A binder for this site on the ribonuclease P protein component of Vagococcus lutrae faced a mixed chemical problem. Exposed hydrophobic side chains lay among lysines and arginines, so covering the nonpolar surface also meant accommodating a good deal of positive charge.

The target sequence: MKKKFRIKQEKEFREIMQLKNSFANRHLIIYIRHHNQYHHPRVGLSVGKKLGNAVKRNQVKRYLRQAMQGVFAELPPDIDIILIARPQAANLSYYEMEKNLHHVLRLADIWKDKQ

The starting binder, a nanobody (VHH): QVQLQESGGGLVQAGGSLRLSCAASGNTSGIHDMGWYRQAPGKERELVASIISPGIIFYADSVKGRFTISRDNAKNTVYLQMNSLKPEDTAVYYCAAEAVVLTSDGRARYDPQRYWGQGTQVTVSS

Co-folded model of the target and the binder:
Amino acid sequence: MKKKFRIKQEKEFREIMQLKNSFANRHLIIYIRHHNQYHHPRVGLSVGKKLGNAVKRNQVKRYLRQAMQGVFAELPPDIDIILIARPQAANLSYYEMEKNLHHVLRLADIWKDKQ
Amino acid sequence: QVQLQESGGGLVQAGGSLRLSCAASGNTSGIHDMGWYRQAPGKERELVASIISPGIIFYADSVKGRFTISRDNAKNTVYLQMNSLKPEDTAVYYCAAEAVVLTSDGRARYDPQRYWGQGTQVTVSS
């Protein structure tokens, strides 16, 4: 994912999260801000230490980045998303991770399955 | 930062019902998951039911169809209606909440933090 599409700054995470526009399932939590000034989707990602060791956390990050890249073109063009992996996501396969990402995005009504 | 207070436990005969309540206070804005765990003597704490956002509810197989979890977001309170109670439901029931905590270390990392209540005893006599 290109650097311009990433949210990395604590200030931005805090601002987005303070809006309290959040959705979750058993494995993932997202926070959303609509109408960003960048006019393209932006994604911040967090995988905490409670999920596992550095190797496991990096695997989960890779899975989530790849899954998010797969839906990126179909997201609202002005949306900010903070994506947080819950510890229960540690042992998901890529397919399960992708399905959980799709599910939480559908809960938020910002993505629809292509059939 | 999040405090949880359970109520509603007690002694009941098999086949009876109890309703547990858990009120959250403190910094509740980050809570995404509230629910109930239980721990019988000599056993590990197990998930009973959780409610994640308005539309996602999980039940352990052992309680499905008998227990109902609900949440009053205005009061930051979760309820567990326990019907058709069995002696094997005897345990200490703990309210749990999961909230995302902003770290202050200059990196935008958020680790979900789990909070526990003190527990309330449920005893089901045969």

All structures and binding outcomes here were predicted by computer, and none was measured. Residues are numbered sequentially along each chain, without an antibody numbering scheme. Each mutant was compared with the baseline, the best design up to that point.

## Mutant 1: position 110

The first replacement was Y to M at position 110, in CDR3. The tyrosine lay against target F13 and M17 and made a backbone hydrogen bond to target S46. Methionine was predicted to diminish binding. No reliable pose emerged, so it is only an inference that a flexible chain substituted poorly for the ring.

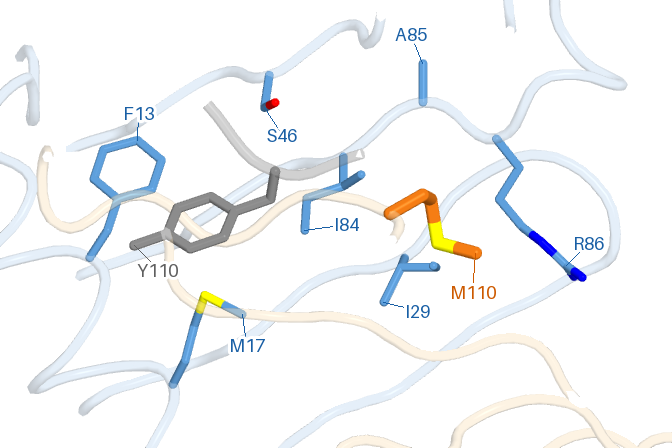
Y to M at position 110, overlaid on the baseline pose, with the old side chain gray, the new one orange, and target residues including F13, M17 and S46 blue. These views use one predicted model apiece and draw its polar contacts as dashes; the text counts only contacts that most of the models share.

## Mutant 2: positions 30 and 110

G to M at position 30, where CDR1 grazed target Y31, was paired with Y to T at position 110, beside target F13 and M17. The pair was predicted to be deleterious. Its pose was uncertain, and the two effects could not be separated, although threonine offers much less surface than tyrosine.

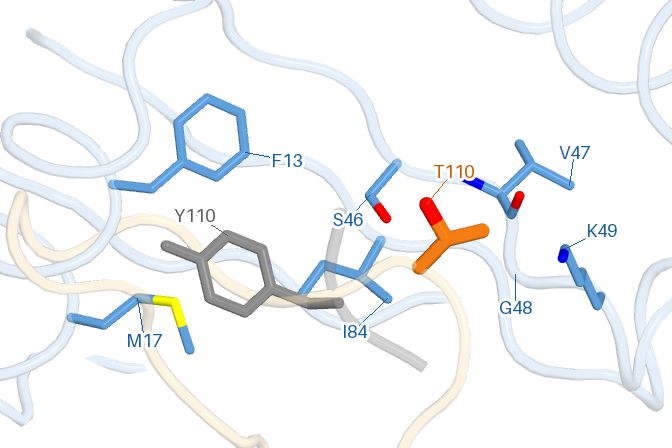
Y to T at position 110, overlaid on the baseline pose near target F13, M17 and S46.

## Mutant 3: position 32

H to R at position 32 altered a CDR1 residue that rested on target I29. This was predicted to destabilize the complex. The mutant could not be placed with confidence, but a long cation plausibly suited this nonpolar contact poorly.

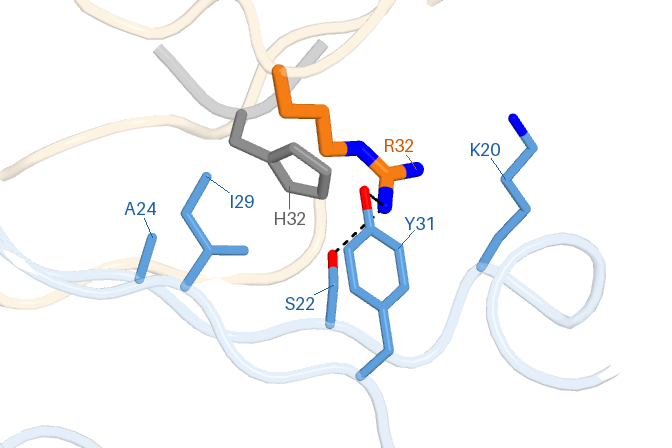
H to R at position 32, with target A24, I29 and Y31.

## Mutant 4: position 110

Y to L at position 110 exchanged the ring on target F13 and M17 for a branched aliphatic group. Leucine was predicted to diminish binding, and it gave no dependable pose. Hydrophobicity alone was apparently insufficient here.

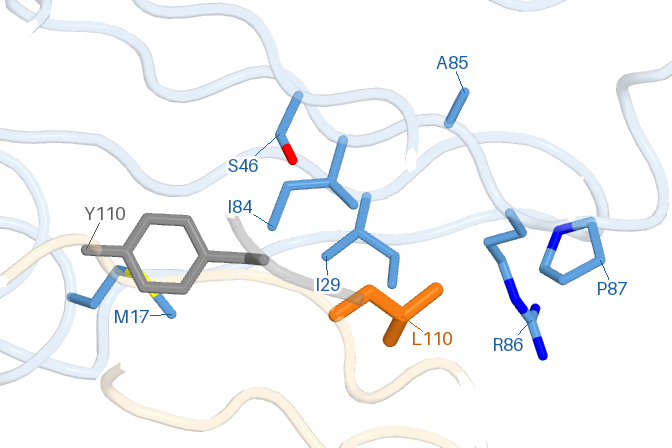
Y to L at position 110, overlaid on the baseline pose near target M17, S46 and I84.

## Mutant 5: position 33

D to E at position 33 lengthened a CDR1 acid that lay against target R86 and formed a salt bridge with it. The replacement was predicted to boost binding greatly, and this mutant became the baseline.

The salt bridge persisted without the close packing. Binder P112 gained a backbone hydrogen bond to target K50 and left target I84, while binder L102 left target E10. The extra methylene may have let the acid reach its partner while CDR3 settled differently.

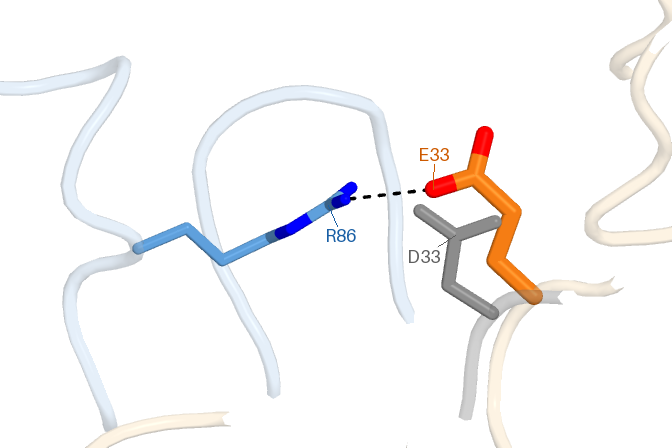
D to E at position 33, with target R86.

## Mutant 6: position 108

A to S at position 108 added a hydroxyl to a CDR3 residue touching target F13. It was predicted to be strongly deleterious. Yet serine kept that contact and hydrogen-bonded to the backbone of target K8, and binder P112 regained target I84. These contacts did not explain the loss.

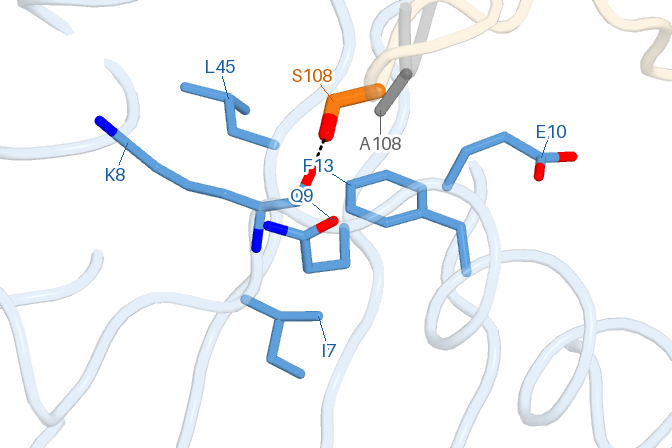
A to S at position 108, with target K8, E10 and F13.

## Mutant 7: position 110

Y to F at position 110 removed only the hydroxyl from the ring on target F13 and M17. The change was predicted to destabilize the complex.

Phenylalanine preserved both contacts and the backbone bond to target S46. Binder L102 and P112 picked up target E10 and R86, respectively, but binder F58 lost target R26, and binder R107 approached the like-charged target K61. The hydroxyl may have helped set the binder's orientation, though no partner for it was evident.

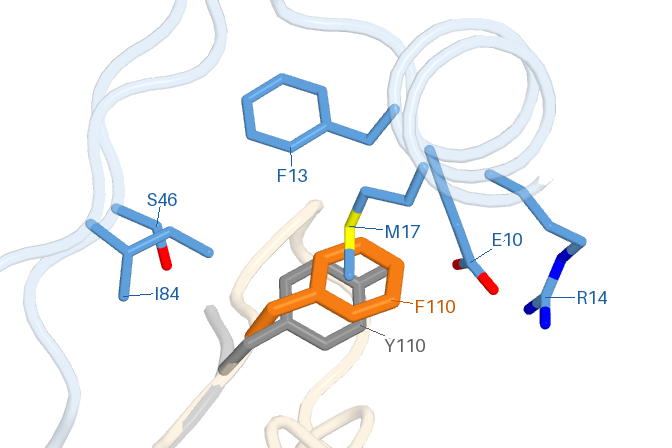
Y to F at position 110, with target F13, M17 and S46.

## Mutant 8: position 112

P to V at position 112 changed a CDR3 residue that touched target P87 and made a backbone hydrogen bond to target K50. Valine was predicted to be beneficial and was carried forward. Both interactions remained, so the contacts offered no explanation. Release from proline's backbone constraint was one possibility.

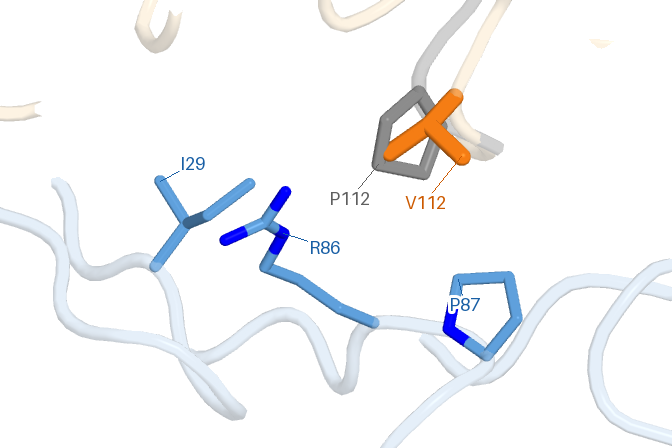
P to V at position 112, with target R86 and P87.

## Mutant 9: position 108

A to S at position 108 recurred on the new baseline, where the alanine sat against target E10. This time it was predicted to be neutral, and alanine stayed. Serine made no lasting target contact. Its cost seemingly depended on how the surrounding loop sat.

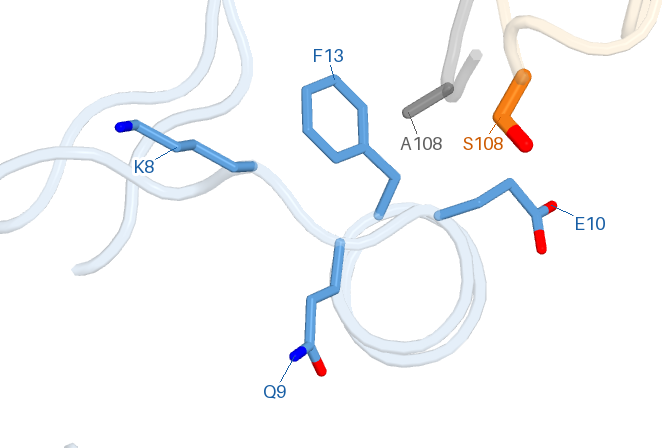
A to S at position 108, with target E10 and F13.

## Mutant 10: positions 56 and 108

I to D at position 56, where CDR2 touched target N25, accompanied A to S at position 108, next to target E10. Together they were predicted to diminish binding.

The aspartate lay against target R26 in a salt bridge, binder E33 also paired with that arginine, and serine kept the contact with target E10. The cost of stripping water from polar groups may have outweighed these gains, but neither replacement could be blamed alone.

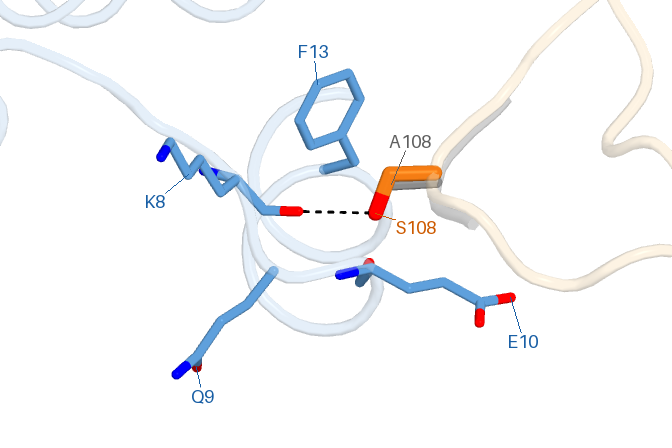
A to S at position 108, with target K8, Q9, E10 and F13.

## Mutant 11: positions 30 and 58

G to N at position 30 came with F to K at position 58, in CDR2. The glycine had only brushed target Y31, while the phenylalanine leaned on target R26. The combination was predicted to stabilize the complex, and both replacements entered the baseline.

Asparagine hydrogen-bonded to target Y31, whereas lysine scarcely reached target R26. The new bond was a plausible contributor, although neither replacement was tested alone.

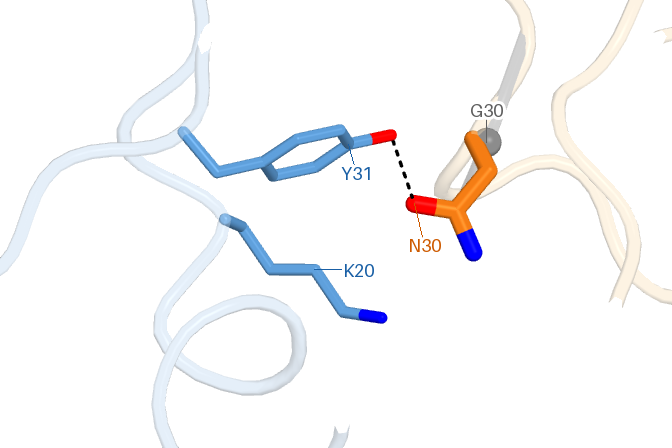
G to N at position 30, with target K20 and Y31.

## Mutant 12: position 56

I to D at position 56 now appeared by itself, replacing a side chain in contact with target N25 and R26. It was predicted to be neutral and was not kept.

Aspartate engaged target R26 through packing, a backbone hydrogen bond and a salt bridge, while binder R109 came near target K61. Desolvation and that repulsion may have cancelled the new attraction.

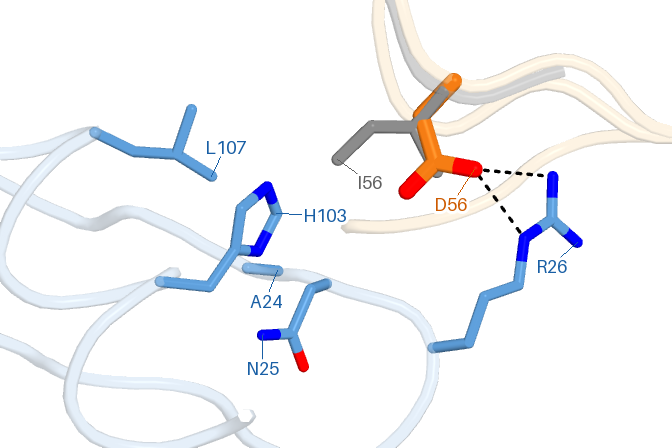
I to D at position 56, with target N25 and R26.

## Mutant 13: positions 33 and 113

E to D at position 33 shortened the acid paired with target R86, and Q to Y at position 113 replaced a CDR3 amide hydrogen-bonded to target K50. This mutant was predicted to be deleterious.

Aspartate bridged target R26 and R86, and tyrosine rested against target K50 without the hydrogen bond. Binder S50 gained a backbone bond to target R26, while binder V112 traded its bond to target K50 for contact with target R86. Mutant 5 made the shorter acid a reasonable suspect, but tyrosine may also have contributed.

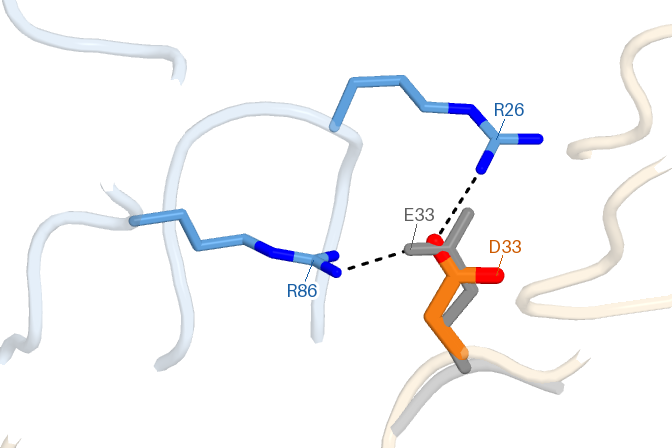
E to D at position 33, with target R26 and R86.

## Mutant 14: position 113

Q to D at position 113 put an acid in place of the amide bonded to target K50. Predicted binding was essentially unchanged, so glutamine remained.

Aspartate formed a salt bridge with that lysine, and binder Y110 gained contact with target I84 and a backbone bond to target G48. Binder V112 again met target R86 and lost its bond to target K50. Gains and losses perhaps balanced.

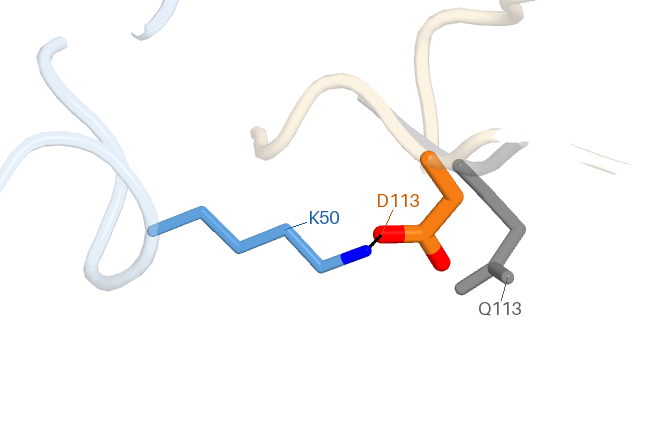
Q to D at position 113, with target K50.

## Mutant 15: position 110

Y to E at position 110 introduced a charge where the ring met target F13 and M17. It was predicted to destabilize the complex severely.

Glutamate still touched both, reached target I84 and hydrogen-bonded to target S46. However, neighbouring binder D111 lost its contact with target G48 and its bonds to the backbone of target K49 and K50. A carboxylate probably suited the hydrophobic patch poorly and disturbed the adjoining loop.

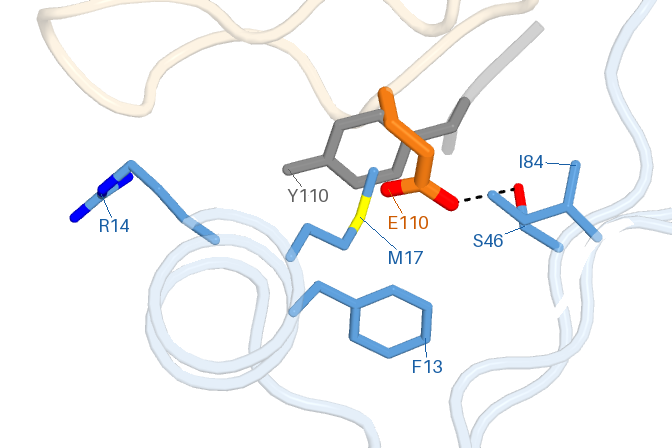
Y to E at position 110, with target F13, M17, S46 and I84.

## Mutant 16: positions 98 and 109

E to W at position 98 and R to D at position 109 both fell in CDR3. The glutamate had formed a salt bridge with target R86, and the arginine had touched target G48, close to the positive target K49 and R57. The pair was predicted to boost binding and was retained.

Tryptophan only skimmed target R86, and aspartate hardly met target S46. Binder Y110 gained packing against target S46 and I84 and a backbone-to-backbone bond with target G48, while binder V112 lost its bond to target K50. Relief of charge repulsion was a plausible reason, though the two replacements were never separated.

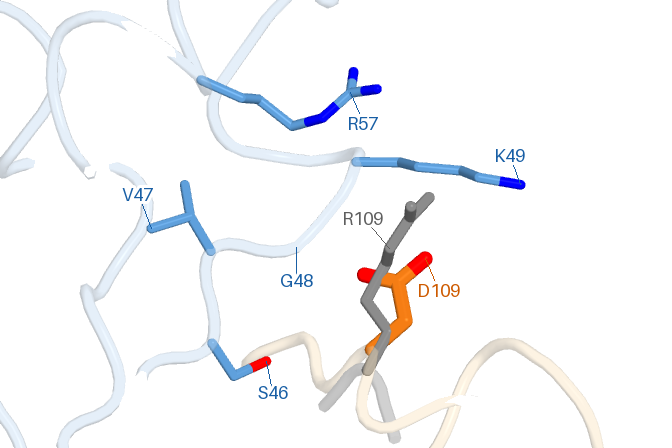
R to D at position 109, with target S46, G48, K49 and R57.

## What the predictions favored

Mutant 16 was the best design overall, with a confidently modelled interface and far better predicted binding than the start. It carried the new residues N30, E33, K58, W98, D109 and V112.

Its sequence: QVQLQESGGGLVQAGGSLRLSCAASGNTSNIHEMGWYRQAPGKERELVASIISPGIIKYADSVKGRFTISRDNAKNTVYLQMNSLKPEDTAVYYCAAWAVVLTSDGRADYDVQRYWGQGTQVTVSS

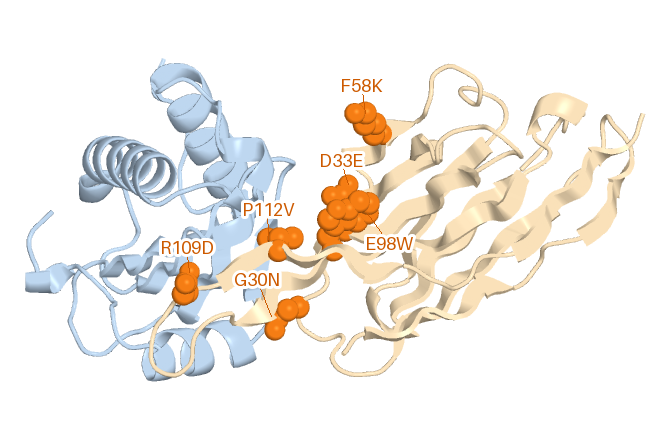
The whole final complex, with the target pale blue, the binder pale orange, and side chains that differ from the start as orange spheres.

The predictions favored tyrosine at binder position 110, covering target F13, M17 and I84, with backbone bonds to target S46 and G48. Beside it, binder D111 held the backbone of target K49 and K50, and valine was preferred to proline at position 112, against target R86 and P87. At binder position 33 they favored the longer acid, glutamate, which ultimately paired with target R26 and R86. Binder H32 lay on target A24, I29 and Y31, and binder I52 and I56 supplied nonpolar contact around target N25 and R26. Binder N30 with K58, and W98 with D109, were supported only as pairs.

The predictions disfavored every replacement tried at binder position 110, especially an acid, as well as arginine at position 32. Alanine was safer than serine at position 108. Extra salt bridges from positions 56 and 113 brought no predicted gain, so even on this positively charged surface, the value of an acid depended on its placement and reach.